Q: The target is a Rieske domain-containing protein from Sulfolobaceae, possibly just one domain of it: MMKENILKLKKNEVPRNSMVEFYFPAQKPWERKPVLIINYKGNFFALEAFCSHNGLSLEDGFITDDGKIVCPWHGSVFDIKSGKVIDGPAKRDLKVYKIEDNGEELIIYD

The starting design is a 67-residue minibinder: GPLSPAARAELERRLRELDQALREAVEHYRELRRSGGADDAARRRHEERMRPILTAMRAIKRILAQQ

Backbone model:
């Protein structure tokens, strides 16, 4: 079985109701892929890190009470669980990464 | 050195105020877009409004993270 590219984090690296950008490990620096880790009410999700409208980081945006993220620049809205575009100007859904919580750490799969 | 509790509380209060301003500004721009009023000039004005808010929030977060 080929080794999967994974990212391991401690849960406290993503405070409750926050979003933090991390990078999957890679042999070459230009191959390091960003991923957004979201702690929504104590549940963790992993999404594509850049807004699909303008390519700017979603990390500086905010989480709504009903489980959406809002890009801080032009207000594109994405569903945290599915990555789907809820409101534009973005038109493309965000990639969703598999994430597991083993009690001590979060494991995110590329 | 570490911040006094009063200084930390003041920075946290400022951060909450900036977060509220961010949400209001973004929602205002979203409404403007829905109404058809978001031409290039309106977009640029919005971005200029946003830049100091995001800059200040980032600076405060950096200070708080060093504690």
């Amino acid at each position: 079985m080929m080794k999967e590219n994974i990212l391991k984090l401690k849960k406290n690296e993503v405070p409750r109701n926050s979003m933090v950008e991390f990078y999957f490990p890679a042999q070459k620096p230009w191959e390091r892929k960003p991923v957004l880790i979201i702690n929504y009410k104590g549940n963790f999700f992993a999404l594509e890190a850049f807004c699909s409208h303008n390519g700017l980081s979603l990390e500086d945006g905010f989480i709504t009470d009903d489980g959406k993220i809002v890009c801080p620049w032009h207000g594109s809205v994405f569903d945290i669980k599915s990555g789907k575009v809820i409101d534009g100007p973005a038109k493309r859904d965000l990639k969703v990464y598999k994430i597991e919580d083993n009690g001590e750490e979060l494991i995110i799969y590329d | 050195g570490p911040l006094s509790p009063a200084a930390r509380a003041e920075l946290e209060r400022r951060l909450r105020e900036l977060d509220q301003a961010l949400r209001e500004a973004v929602e205002h721009y979203r409404e403007l877009r829905r109404s058809g009023g978001a031409d290039d000039a309106a977009r640029r004005r919005h971005e200029e409004r946003m830049r100091p808010i995001l800059t200040a929030m980032r600076a405060i977060k950096r200070i708080l993270a060093q504690q």

Where do they meet?

A: Every structure and binding effect described here is computed, not measured. The site includes the target's Glu59 and Asp60 in a helix, Phe62 on a strand, a loop carrying Pro72, Trp73 and His74, and another running from Asp87 to Pro89.

On binder helix 1, Leu22, Arg23 and Val26 gather around target Phe62, with Leu22 and Val26 also reaching Pro72. Further along, Tyr29 lies against target His74, Arg30 engages target Gly75 and Asp87, and Arg33 meets target Gly88 and Pro89. On helix 2, Arg43, His46, Glu47, Met50 and Leu54 line the target's Pro72 to His74 loop, while Arg58 forms salt bridges with target Glu59 and Asp60.

Q: Take that design as the parent sequence until a mutant beats it. In terms of binding, is Arg43→Gln + Pro52→Val an improvement or a regression?

A: A large predicted improvement. Gln43 keeps arginine's contact with target His74 and adds a hydrogen bond to it. Position 52 has no steady target contact either way, but removing a proline may make helix 2 more regular. Binder Arg23 and His46 also gain hydrogen bonds to the backbones of target Ile63 and Pro72, respectively, and binder Met50 reaches Pro72. Neither replacement can take sole credit. This mutant becomes the parent sequence.

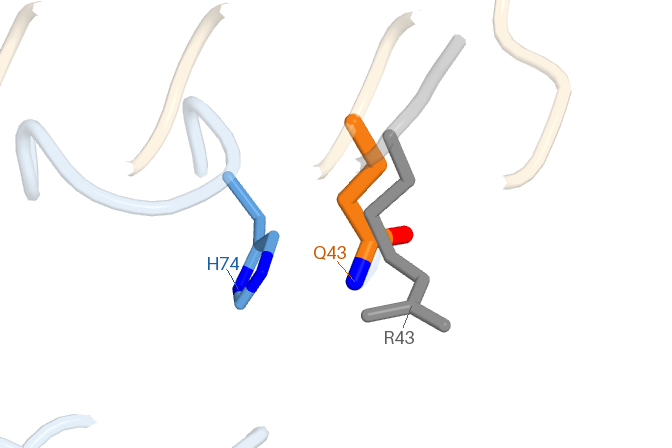
Arg43→Gln beside target His74, with the old side chain in gray, the new one in orange and the target in blue. In every panel, a dashed line is a polar contact in that particular model; the discussion ignores those that don't recur across predictions.

Q: Will Leu22→Ile + Gln43→Arg let the binder engage the target more strongly?

A: No, far less strongly in the prediction. Leu22 rests against target Phe62, whereas isoleucine, which branches closer to the backbone, only grazes Asp60, Phe62 and Pro72. Restoring Arg43 removes the hydrogen bond to target His74, and binder His46 loses its bond to Pro72. Both helices lose contact, so either replacement could be responsible.

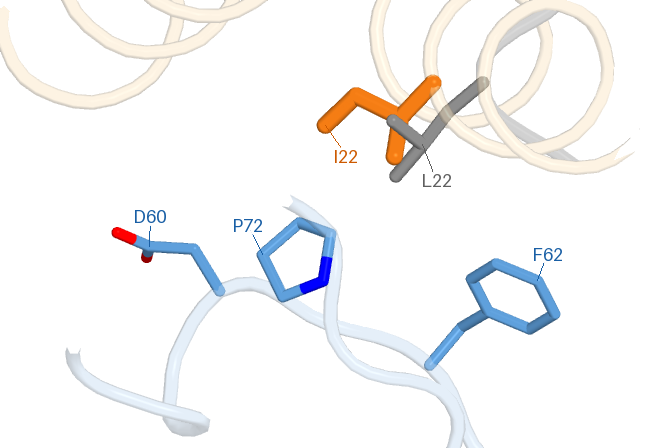
Leu22→Ile with target Asp60, Phe62 and Pro72.

Q: Does Met57→Arg lose or gain affinity relative to the parent sequence?

A: Neither; predicted affinity is about the same. Met57, on helix 2, has no steady target contact, while arginine reaches the backbone of target Asp60 and Gly61 with hydrogen bonds. Binder Glu47 meanwhile slips off target Trp73. The new bonds may only repay the cost of ordering and desolvating a long, charged side chain. The replacement is not carried forward.

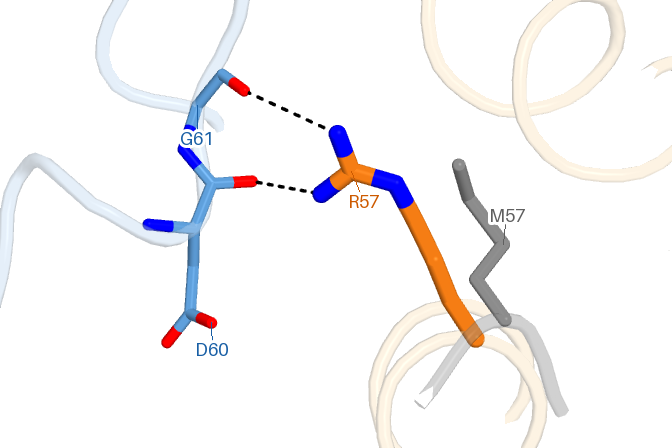
Met57→Arg with target Asp60 and Gly61.

Q: Is binding lost with Tyr29→Pro?

A: Yes, predicted binding declines steeply, and the mutant cannot be placed reliably on the target. The tyrosine ring that lies against target His74 is gone. Proline also lacks the backbone NH needed for helical hydrogen bonding, so it probably distorts helix 1 among its contact residues.

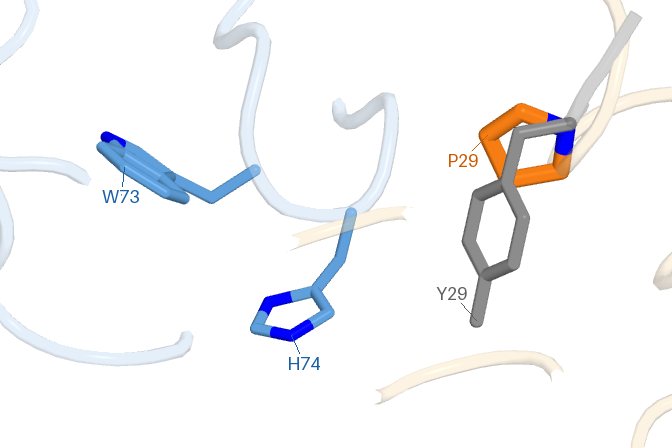
Tyr29→Pro, overlaid on the parent sequence's pose, with target Trp73 and His74.

Q: Would you expect Arg33→Tyr to loosen the binder's hold?

A: Yes, the modelled hold loosens greatly. Tyrosine still meets target Pro89, and new contacts appear, including a salt bridge from binder Lys61 to target Asp60. However, binder Gln43 leaves target His74, and binder Arg23 loses its bond to target Ile63. The rigid ring may shift how the whole binder sits, even though the local contact survives.

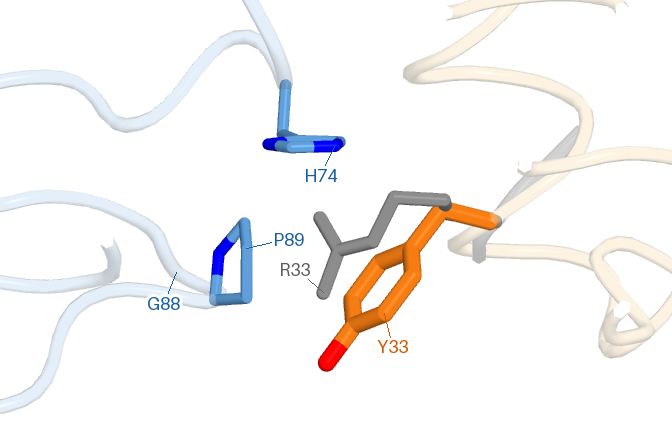
Arg33→Tyr with target His74, Gly88 and Pro89.

Q: Is Arg33→Glu an improvement or a regression?

A: A large predicted regression. Glutamate only brushes target His74 and Pro89, and binder Arg23, Arg30 and Gln43 lose their hydrogen bonds to target Ile63, Gly75 and His74. A negative charge may be unwelcome near the loop bearing target Asp87. Since neutral tyrosine also fares badly, arginine's reach, flexibility or positive charge probably matters in itself.

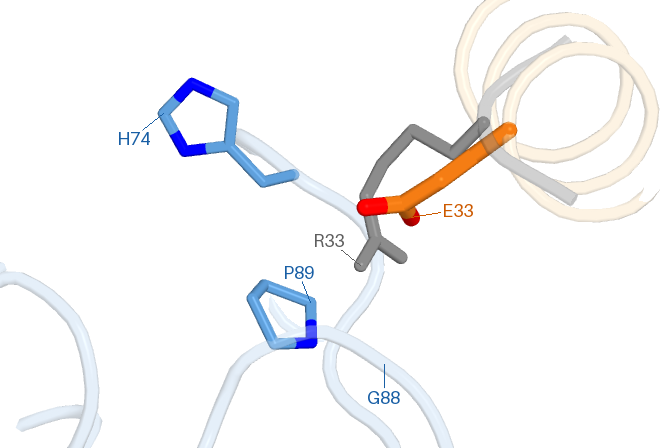
Arg33→Glu with target His74, Gly88 and Pro89.

Q: Will His46→Val + Met50→Ile make the binder engage more strongly?

A: No, the computed binding is much weaker. Valine cannot reproduce histidine's hydrogen bond to the backbone of target Pro72 and finds no steady contact. Isoleucine hardly reaches target Pro72 and Trp73, which the longer methionine covers. Binder Leu22 shifts from target Phe62 to Pro72, and binder Arg23 and Gln43 lose hydrogen bonds. Together, these short, branched residues seem to fit the loop poorly.

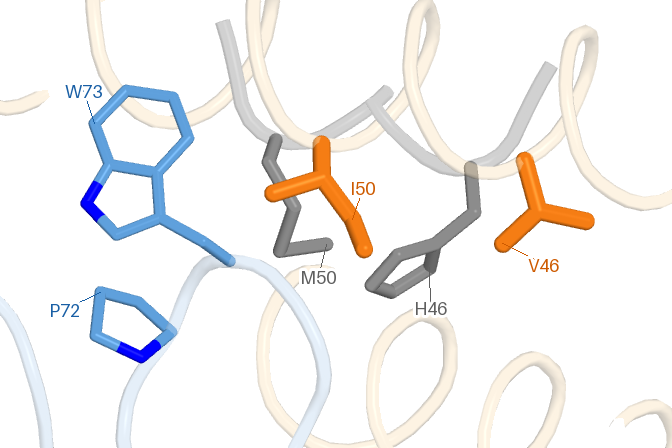
His46→Val + Met50→Ile with target Pro72 and Trp73.

Q: Does Glu47→Ile gain affinity or lose it?

A: It loses a great deal of predicted affinity. Isoleucine keeps the contact with target Trp73 but cannot make glutamate's hydrogen bond to His74. Binder Gln43, a helical turn away, loses its bond to that histidine too. This suggests that His74 needs a polar partner and that hydrophobic contact is no substitute.

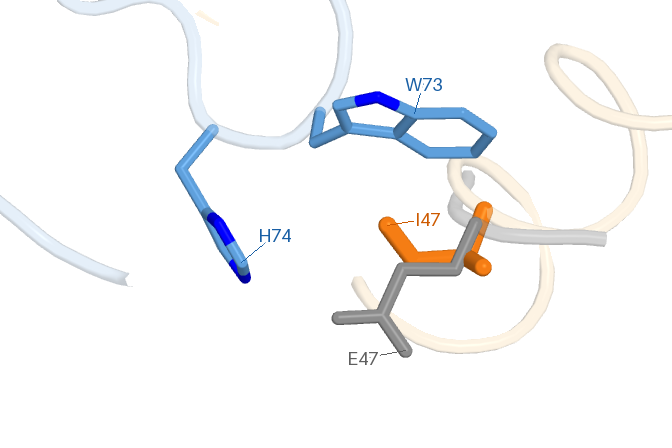
Glu47→Ile with target Trp73 and His74.

Q: Is binding lost with Leu54→Val?

A: No, it is predicted to improve. From helix 2, valine sits against target Asp60 and Trp73 just as leucine does, and binder Glu47 loses its contact with Trp73. The contacts do not explain the gain, though the smaller side chain may fit more easily. This mutant becomes the parent sequence, adding Val54 to Gln43 and Val52.

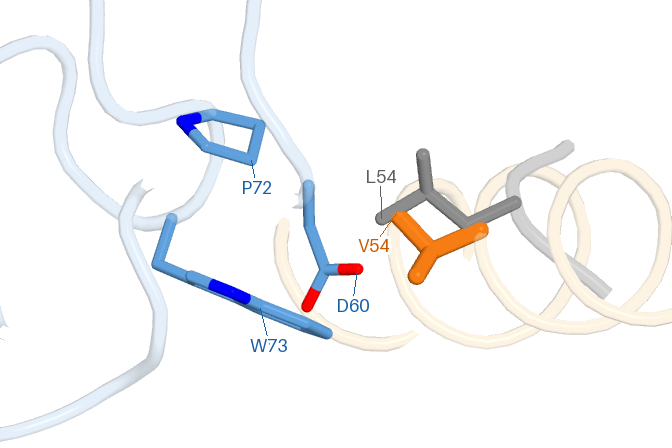
Leu54→Val with target Asp60, Pro72 and Trp73.

Q: Would you expect Leu22→Met + Arg30→Glu to loosen the hold?

A: Yes, the predicted hold loosens sharply. Methionine keeps target Phe62 and adds Gly61 and Pro72. Glu30, however, gives up arginine's salt bridge with target Asp87 and hydrogen bond to the Gly75 backbone, and merely skims His74 and Gly75. Reversing the charge near an aspartate is the likelier cause, although this pair does not isolate it.

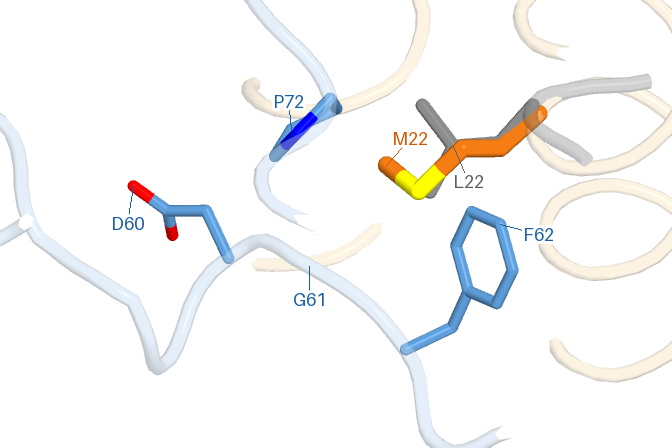
Leu22→Met with target Asp60, Gly61, Phe62 and Pro72.

Q: Is Leu22→Glu + Val26→Ala an improvement or a regression over the parent sequence?

A: A large regression in computed binding. Glu22 touches target Phe62 and Pro72, but brings a charge to a nonpolar patch near acidic Asp60. Ala26 retains Phe62 while losing valine's contact with Pro72. Burying a charge and thinning the hydrophobic cover could both hurt, and a new bond from binder His46 to the backbone of target Trp73 does not compensate.

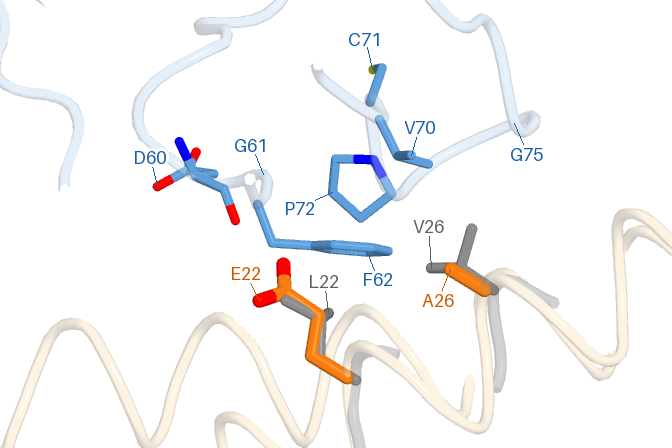
Leu22→Glu + Val26→Ala with target residues including Asp60, Phe62 and Pro72.

Q: Will Arg23→Gln + Arg58→Lys let it engage the target more strongly?

A: No, it is expected to engage far less strongly. Gln23 stays against target Phe62 but lacks the hydrogen bond to the Ile63 backbone, and binder Leu22 comes away from Phe62. Lys58 preserves the salt bridge with target Asp60. The contacts point toward position 23, without ruling out a cost from lysine.

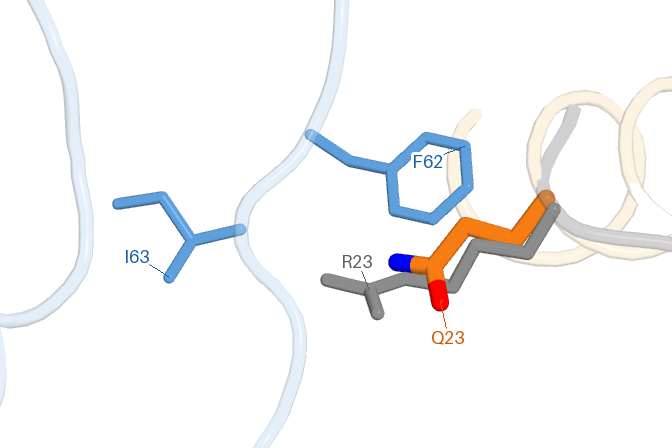
Arg23→Gln with target Phe62 and Ile63.

Q: Does Leu22→Asn + Arg23→Leu lose or gain affinity?

A: It loses heavily in predicted affinity. Asn22 trades nonpolar contact with target Phe62 for a hydrogen bond to the Asp60 backbone. Leu23 still meets Phe62, but its side chain cannot bond to Ile63. Binder His46 gains a bond to the backbone of target Trp73, yet the new polar contacts appear to be worth less than those surrendered along the strand.

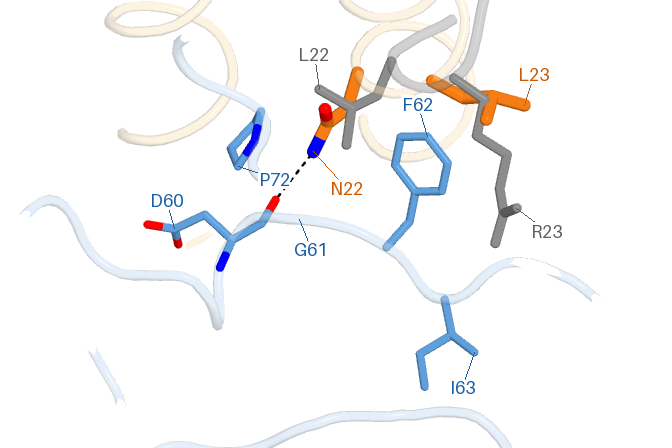
Leu22→Asn + Arg23→Leu with target Asp60, Gly61, Phe62, Ile63 and Pro72.

Q: Is binding lost with Arg30→Trp?

A: Yes, modelled binding falls a long way. Arginine lies over target Gly75, hydrogen-bonds to its backbone and pairs with Asp87. Tryptophan makes only glancing contact with target Gly75 and Val77. This lone replacement suggests that exposed backbone beside an acid suits a slender, positive hydrogen-bond donor much better than a bulky ring.

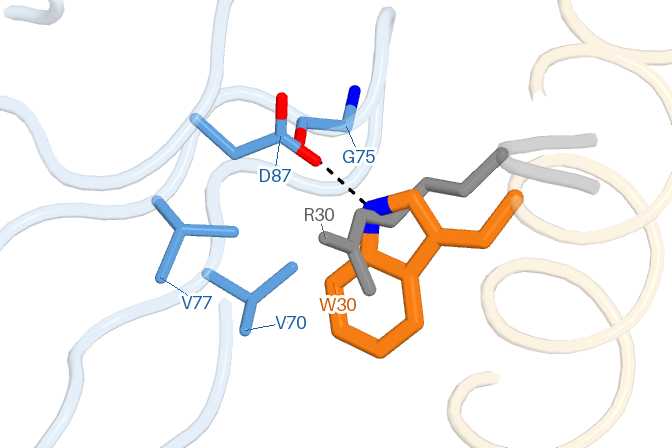
Arg30→Trp with target Val70, Gly75, Val77 and Asp87.

Q: Would you expect Arg23→Val + His46→Val to loosen the hold?

A: Yes, it is predicted to loosen severely, and no dependable bound arrangement emerges. In the parent sequence, these side chains bond to the backbone of target Ile63 and Pro72, which valine's cannot do. Removing an anchor from each helix plausibly unseats the binder, but the mutant's contacts are too uncertain to interpret.

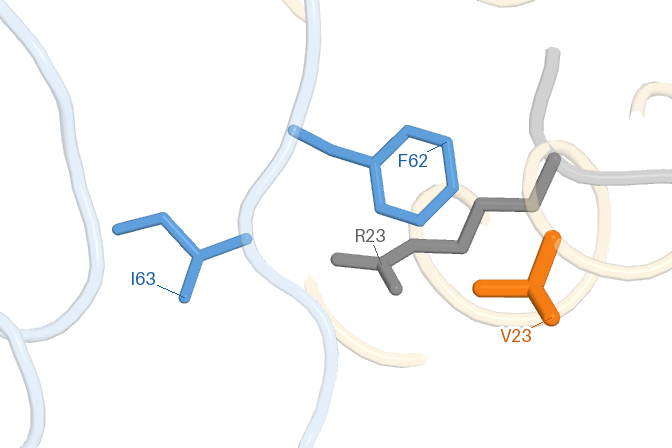
Arg23→Val with target Phe62 and Ile63.

Q: For binding, is Arg30→Gln + Arg58→His an improvement or a regression?

A: A predicted regression. Gln30 keeps the contact and backbone hydrogen bond at target Gly75 but loses the salt bridge with Asp87, which binder Arg34 takes up. His58 offers target Asp60 a hydrogen bond in place of a salt bridge, and binder Leu22 leaves target Phe62. Keeping partners for Gly75 and Asp87 may be why the decline is milder than in the mutants carrying Glu30 or Trp30.

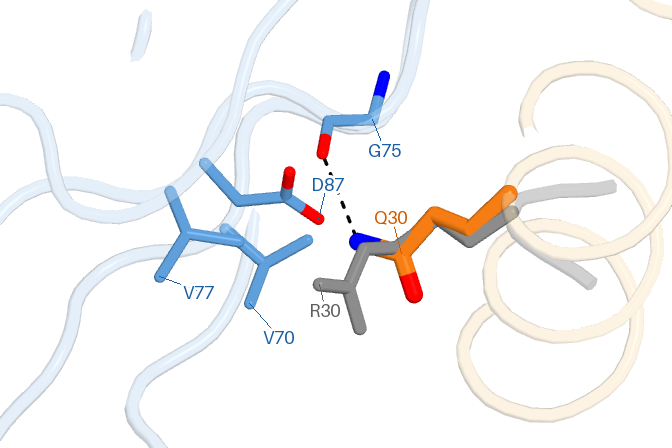
Arg30→Gln with target Val70, Gly75, Val77 and Asp87.

Q: Will Arg23→Met let the binder engage more strongly?

A: No, much less strongly, according to the prediction. Methionine mimics arginine's nonpolar stem and stays on target Phe62, but the bond to the Ile63 backbone disappears, as does binder Leu22's contact with Phe62. With no other replacement involved, this suggests that arginine's head group helps seat helix 1, consistent with the mutants carrying glutamine, leucine or valine here.

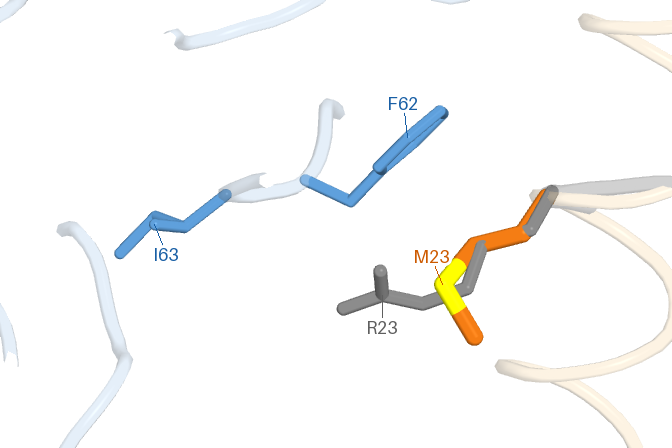
Arg23→Met with target Phe62 and Ile63.

Q: Does Leu22→Trp gain or lose affinity?

A: Predicted affinity drops greatly, and the binder's position on the target becomes uncertain. Leucine fits against target Phe62, and the much larger indole may not find room there. Without a reliable structure, crowding is only an inference.

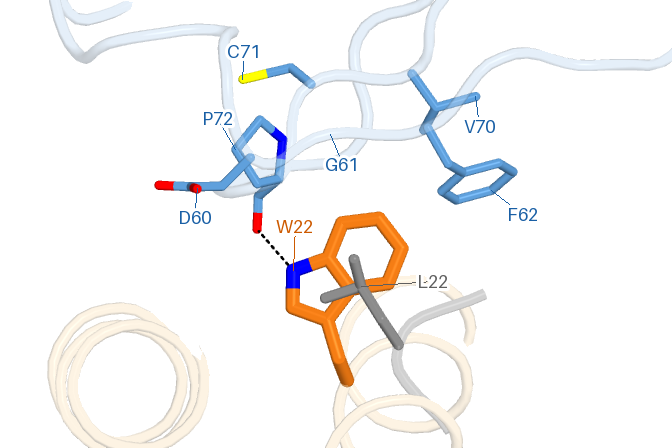
Leu22→Trp with target residues including Asp60, Phe62 and Pro72.

Q: Which design comes out best overall?

A: The one carrying Arg43→Gln + Pro52→Val + Leu54→Val, which has a confidently modelled interface and far better predicted binding than the start: GPLSPAARAELERRLRELDQALREAVEHYRELRRSGGADDAAQRRHEERMRVIVTAMRAIKRILAQQ

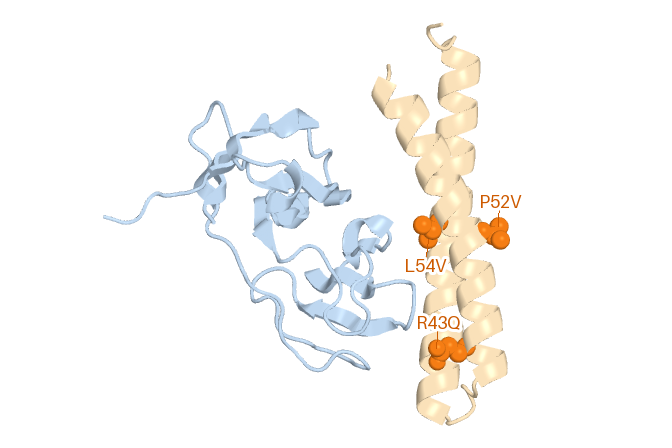
The final complex, with the target in pale blue, the binder in pale orange and the side chains changed from the start as orange spheres.

Q: What does this target want from a binder?

A: The predictions favor modestly sized nonpolar side chains over the target's Phe62, Pro72 and Trp73, surrounded by polar ones that reach its backbone and acids. On binder helix 1, that means Leu22 and Val26 against target Phe62, and Tyr29 against target His74. Arginine is favored at 23 for the target's Ile63 backbone, at 30 for Gly75 and Asp87, and at 33 for Gly88 and Pro89.

On helix 2, they favor Glu47 as a hydrogen-bond partner for target His74 and compact Val54 beside target Asp60 and Trp73. The best design also uses His46 to bond to the target's Pro72 backbone, flexible Met50 to cover Pro72 and Trp73, and Arg58 to pair with Asp60, with Gln43 touching His74 and valine replacing proline at 52. The evidence for those positions comes only from paired replacements.

The predictions disfavor replacing those helix 1 arginines, putting proline at 29 or tryptophan at 22, and swapping Glu47 for a hydrophobic residue. Added contacts alone do not ensure better predicted binding, so judge each replacement also by what it disturbs elsewhere in the interface.